A nanobody against a Streptomyces BON domain-containing protein

The target is a BON domain-containing protein from Streptomyces, possibly a single domain of it: MLQALIRDDAGIRAEVEATVETTRPPADRDAVQVAVRDGIVELTGRMPTATARRLLAEIERIADVIEVKNLLGSGT

The starting nanobody, numbered sequentially along the chain, is: QVQLQESGGGLVQAGGSLRLSCAASERTDDLYAMGWFRQGPGKEREFAAAISLLSGKTYYADSVKGRFTISRDNDKNTVYLQMNSLKPDDTAVYYCAAITLGNGVLTRRESSYDYWGQGTQVTVSS

All structures and binding effects described here are computed predictions, and none has been measured.

We begin with D29E/L31E in CDR1, where the backbone of D29 hydrogen-bonds to target R53 and L31 only grazes that arginine. Provided both edits are present, the binder's predicted hold on the target tightens, and this variant becomes the current lead. E29 keeps its backbone bond, E31 adds one to the same arginine, and binder L106 now rests against target K69. Extra negative charge near an arginine plausibly helps, although the bonds themselves use the main chain.

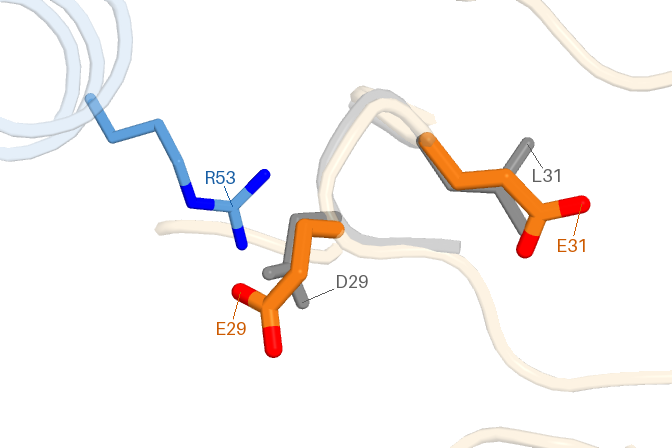
D29E/L31E beside target R53, with old side chains gray, new ones orange and target residues blue. Throughout, dashed lines are the polar contacts of just the one model drawn; the text follows the consensus of the predictions, so the two can differ.

L54N/L101S changes two leucines on the target's helix: L54 in CDR2 packs against target R53, L56 and A57, and L101 in CDR3 against target T49, R53 and L56. The computed verdict is greatly reduced binding. No reliable bound arrangement emerges. Both replacements are smaller and polar, so lost hydrophobic packing is a reasonable guess.

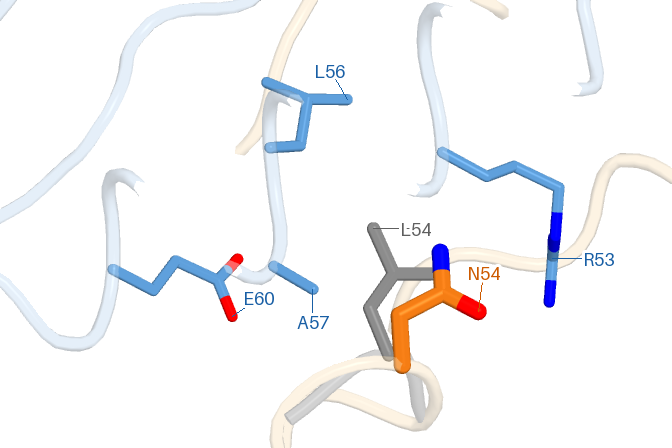
L54N overlaid on the earlier pose, near target R53, L56, A57 and E60.

V105W/T107Y enlarges two CDR3 residues. V105 brushes target V68 and N70, while T107 hydrogen-bonds to target E67. It would seem that the pair leaves predicted affinity about where it was, so the lead stays. W105 packs on target L56 and N70 and pairs with the latter's backbone. Y107 keeps a backbone bond to target E67 and reaches target E60, but binder Y32 loses that glutamate, so gains and losses may cancel.

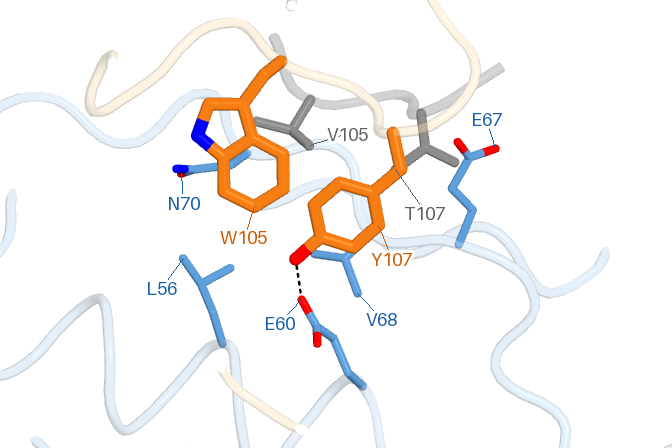
V105W/T107Y among target L56, E60, E67, V68 and N70.

In S55I/G104D, the CDR2 serine sits against target E60 and hydrogen-bonds to it, while the CDR3 glycine pairs backbone to backbone with target N70. This is likely a large setback for modelled binding, and the variant finds no convincing pose. Isoleucine cannot supply the serine's hydroxyl, and aspartate may restrict a backbone that needs glycine's freedom.

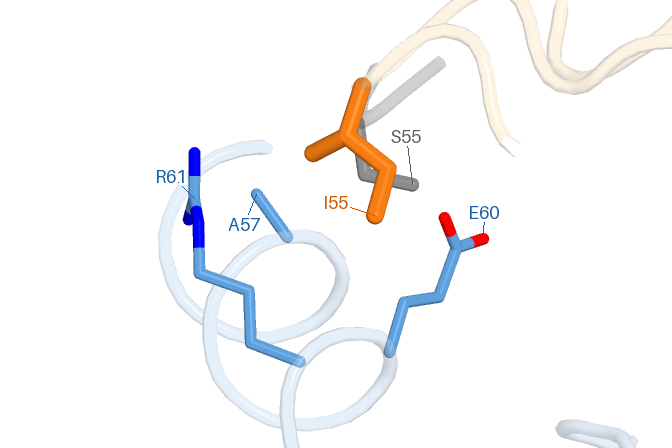
S55I beside target A57, E60 and R61.

D30G/S55R replaces the same serine at target E60, along with a CDR1 aspartate that just reaches target R53. With both present, the predicted hold loosens sharply. The complex is too uncertain to read contacts from. Arginine might seem a natural partner for glutamate, but it may be too long here, and it brings positive charge near target R61.

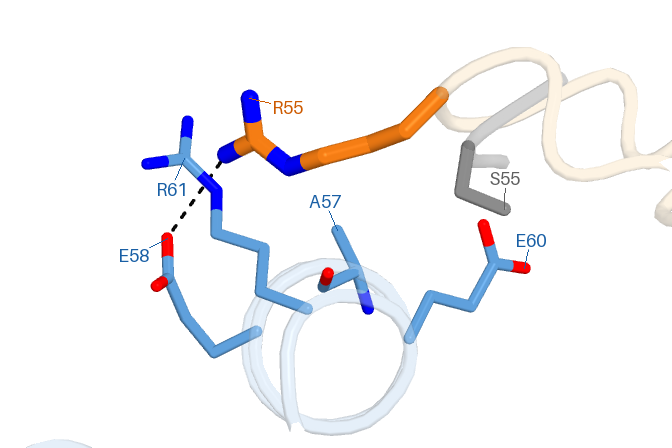
S55R beside target A57, E58, E60 and R61.

L101T/T107N revisits CDR3, where L101 lies on target T49, R53 and L56 and T107 hydrogen-bonds to target E67. The verdict is improved predicted binding, and this becomes the current lead. T101 makes no persistent contact, and N107 keeps only the backbone bond to target E67. Elsewhere, binder D30 bonds through its backbone to target R53, binder G102 does likewise to target N70, and binder Y32 moves from target E60 onto R53. The benefit may come from the loops resettling. Since leucine at 101 proves dispensable here, suspicion for the earlier L54N/L101S result leans toward position 54.

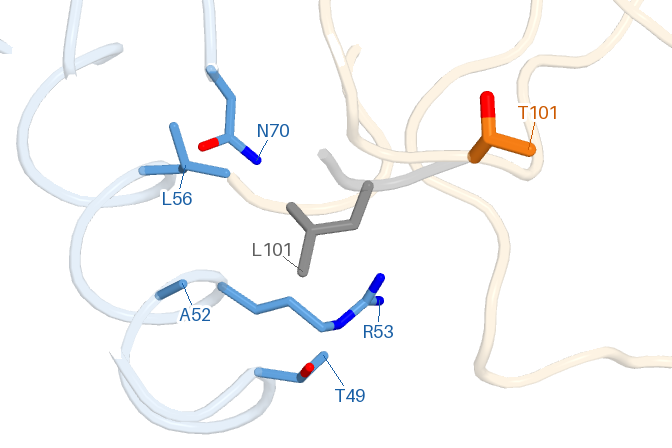
L101T near target T49, A52, R53, L56 and N70.

Y32Q/L106I alters the CDR1 tyrosine now lying on target R53 and L56, and the CDR3 leucine against target E67 and K69. The pair appears to leave computed affinity far lower, with no dependable placement on the target. Glutamine gives up a broad aromatic face, and isoleucine branches closer to the backbone. Either could spoil the fit.

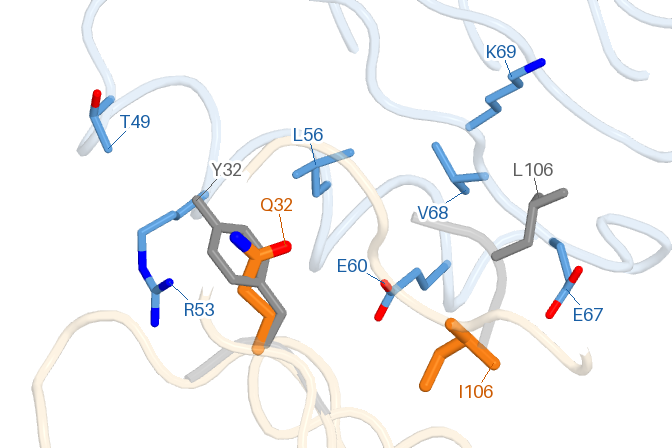
Y32Q/L106I overlaid on the earlier pose, near target R53, L56, E67 and K69.

L54Y/K57R falls within CDR2. L54 covers target R53, L56 and A57, while K57 leans on target E60 and hydrogen-bonds to the backbone of target E60 and V65. The prediction is a major setback, and no credible complex forms. Both replacements are bulkier, and arginine, despite keeping the charge, may not fit where lysine's compact tip meets the backbone.

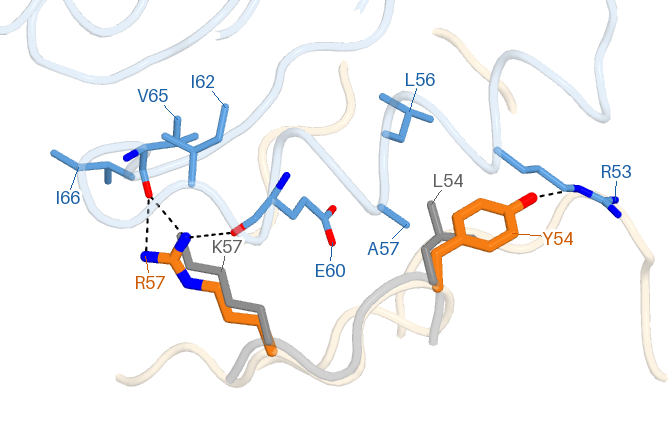
L54Y/K57R near target R53, L56, A57, E60 and V65.

G102A/N107Q lengthens two CDR3 residues whose backbones bond to target N70 and E67, respectively. Given these edits, the modelled hold loosens, and the lead is kept. A102 only skims target N70, and Q107 bonds to target E60 instead of E67. Losing the main-chain bonds along the target's strand probably outweighs the new contact.

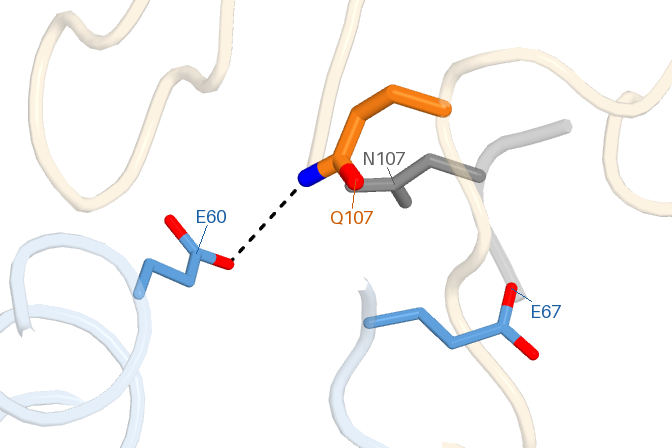
N107Q with target E60 and E67.

L54W/S55N changes the leucine on target R53, L56 and A57 together with the serine that nestles against target A57, E60 and R61 and bonds to E60. The predicted verdict is much weaker binding, without a trustworthy pose. Asparagine can still hydrogen-bond, but this turn of CDR2 may lie too close to the helix to accept larger residues.

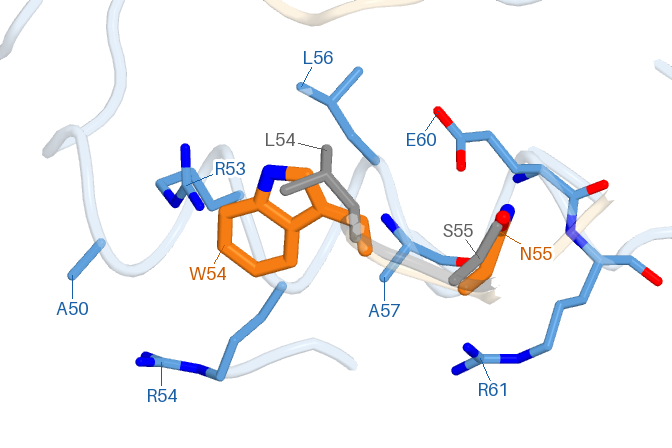
L54W/S55N overlaid on the earlier pose, near target R53, L56, A57, E60 and R61.

S55R/L106Q pairs a change to that serine with one to the leucine resting on target E67 and K69. It would seem to leave predicted affinity far lower. The binder's position is unresolved. Arginine at 55 has now fared badly with different partners, which suggests crowding, though a polar residue at 106 could contribute.

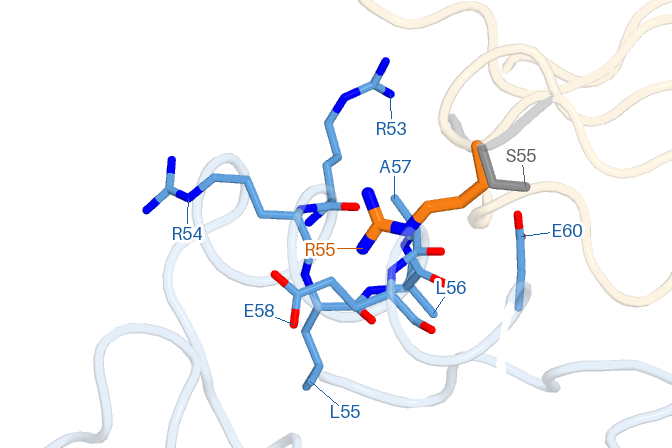
S55R overlaid on the earlier pose, near target R53, L56, A57 and E60.

Y59F/G104T removes the hydroxyl from a CDR2 tyrosine lying on target E67 and adds a side chain to the glycine paired with target N70. This is likely a setback in computed binding, so it is not carried forward. F59 has no lasting contact, and T104 loses the backbone pairing and merely brushes target V68. Binder R109 gains a salt bridge to target E67, but binder D30, K57 and L106 all lose contacts. A branched residue at 104 may push the loop off the strand.

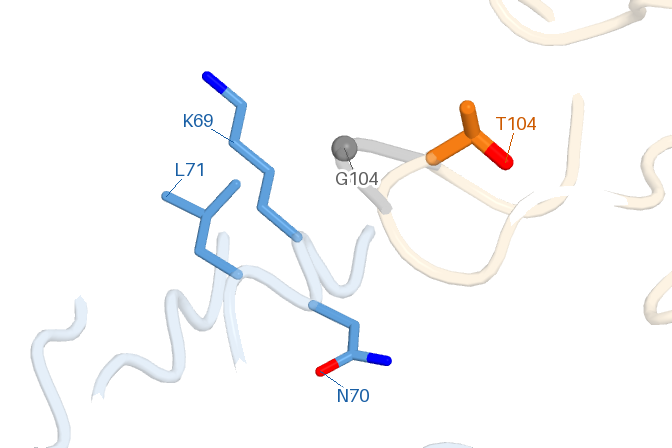
G104T beside target K69, N70 and L71.

S55Y/Y59R replaces the serine bonded to target E60 and the tyrosine against target E67. With these in place, the expected hold is far looser, and no clear binding mode appears. A ring at 55 probably lacks room, and any attraction between R59 and the target glutamate does not rescue the pair.

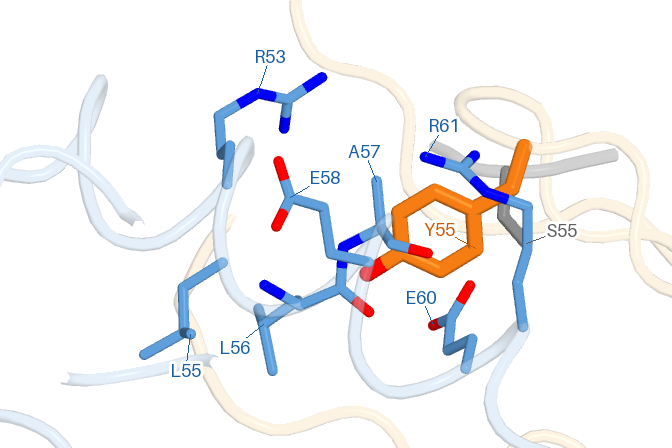
S55Y overlaid on the earlier pose, near target A57, E60 and R61.

Y59E/N103R changes that tyrosine on target E67 and a CDR3 asparagine in light contact with target N70 and L71. The modelled verdict is severely reduced binding, with the pose left in doubt. Glutamate at 59 could repel target E67, while the asparagine's slight contacts say little about its part.

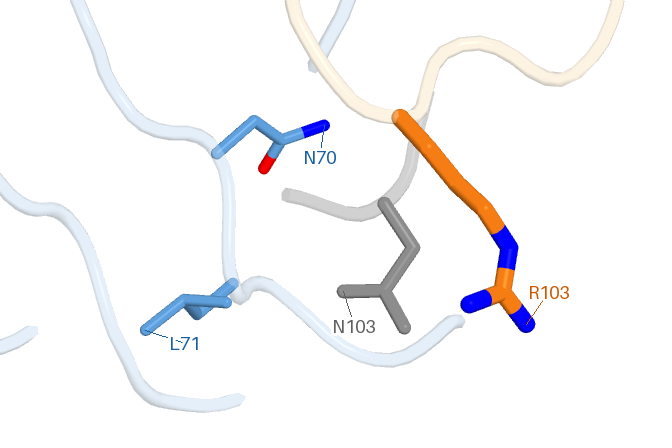
N103R overlaid on the earlier pose, beside target N70 and L71.

E29D/Y59K restores the original aspartate where the backbone bonds to target R53, and again replaces the tyrosine at target E67. Predicted affinity comes out far lower, and the binder has no well-defined seat. D29 was compatible with the starting complex, so Y59K is the stronger suspect. Charges of both signs have now accompanied large losses at 59, hinting that the ring's packing matters more than charge pairing.

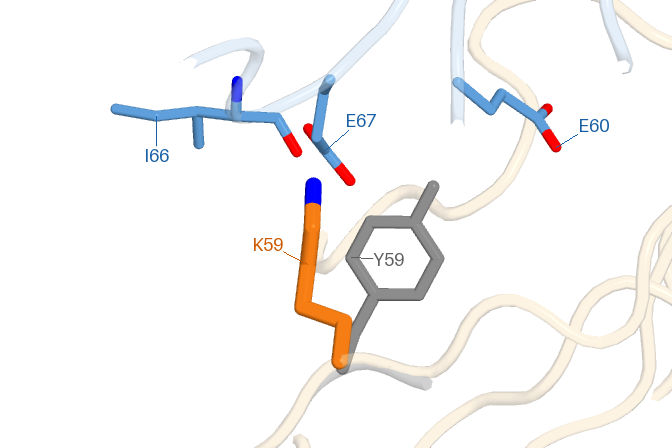
Y59K overlaid on the earlier pose, near target E60, I66 and E67.

E29D/S55V combines the same reversion beside target R53 with a change to the serine bonded to target E60. It is likely a large setback for predicted binding. V55 still packs on target A57, E60 and R61, but the hydrogen bond is gone. Binder K57 also lets go of target E60, and D29 barely reaches target R53. Even a small replacement thus seems unable to stand in for serine, although the reversion may share the blame.

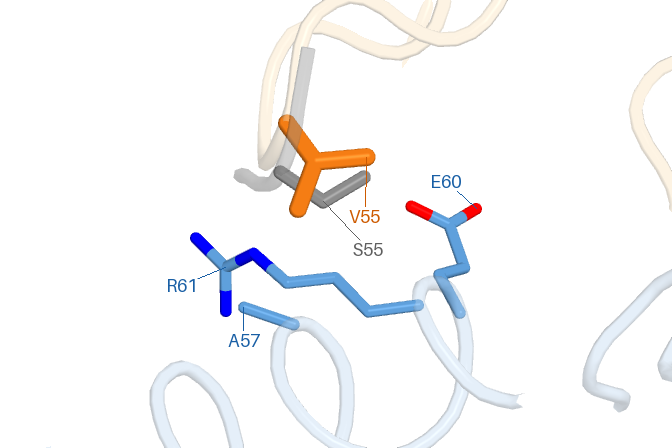
S55V against target A57, E60 and R61.

E31D/T101L shortens the glutamate whose backbone bonds to target R53 and restores leucine in place of a threonine with no regular contact. Provided both are present, the predicted hold tightens, and this becomes the current lead. D31 keeps the backbone bond, and L101 makes no steady contact either, so these contacts do not explain the gain.

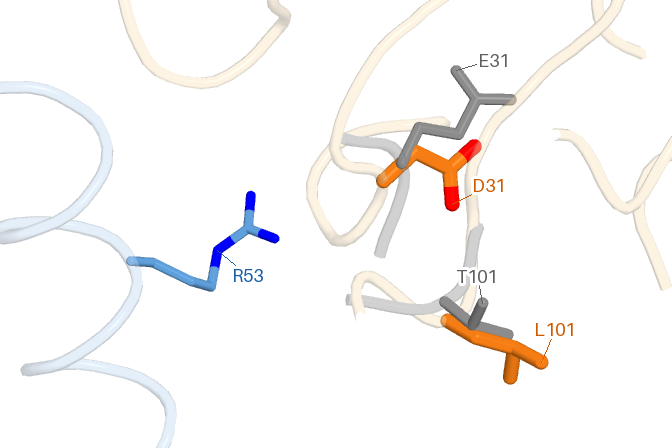
E31D/T101L with target R53.

That variant is the best overall. It differs from the start by D29E/L31D/T107N and is predicted to bind far better, although its modelled interface is only moderately certain. Its sequence is: QVQLQESGGGLVQAGGSLRLSCAASERTEDDYAMGWFRQGPGKEREFAAAISLLSGKTYYADSVKGRFTISRDNDKNTVYLQMNSLKPDDTAVYYCAAITLGNGVLNRRESSYDYWGQGTQVTVSS

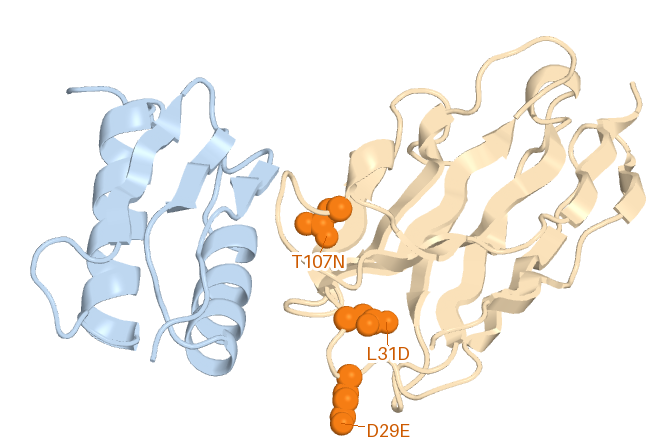
The final complex, with the target pale blue, the binder pale orange and side chains that differ from the start as orange spheres.

Because edits always came in pairs, the preferences at single positions are inferences. On the target's helix, the predictions favor an acidic CDR1 stretch at 29 to 31 that offers its backbone to target R53, with binder Y32 and L54 covering target R53 and L56. Around target E60, they favor the small hydroxyl side chains of binder S52 and S55, lysine at 57 reaching the target backbone, and asparagine at 107, which bonds to E60 in the final model.

Along the target's strand, from E67 to N70, they favor glycines at binder 102 and 104 for main-chain bonding, with V105 and R108 packing alongside. Leucine at 106 finishes against target L56, its backbone paired with target V68. Position 101 accepts leucine or threonine, and 105 and 107 tolerate aromatic residues without clear gain. The changes to avoid are replacing S55, putting polar or aromatic residues at 54, adding side chains to the two glycines, and trading Y59 for a charge, even one that looks complementary.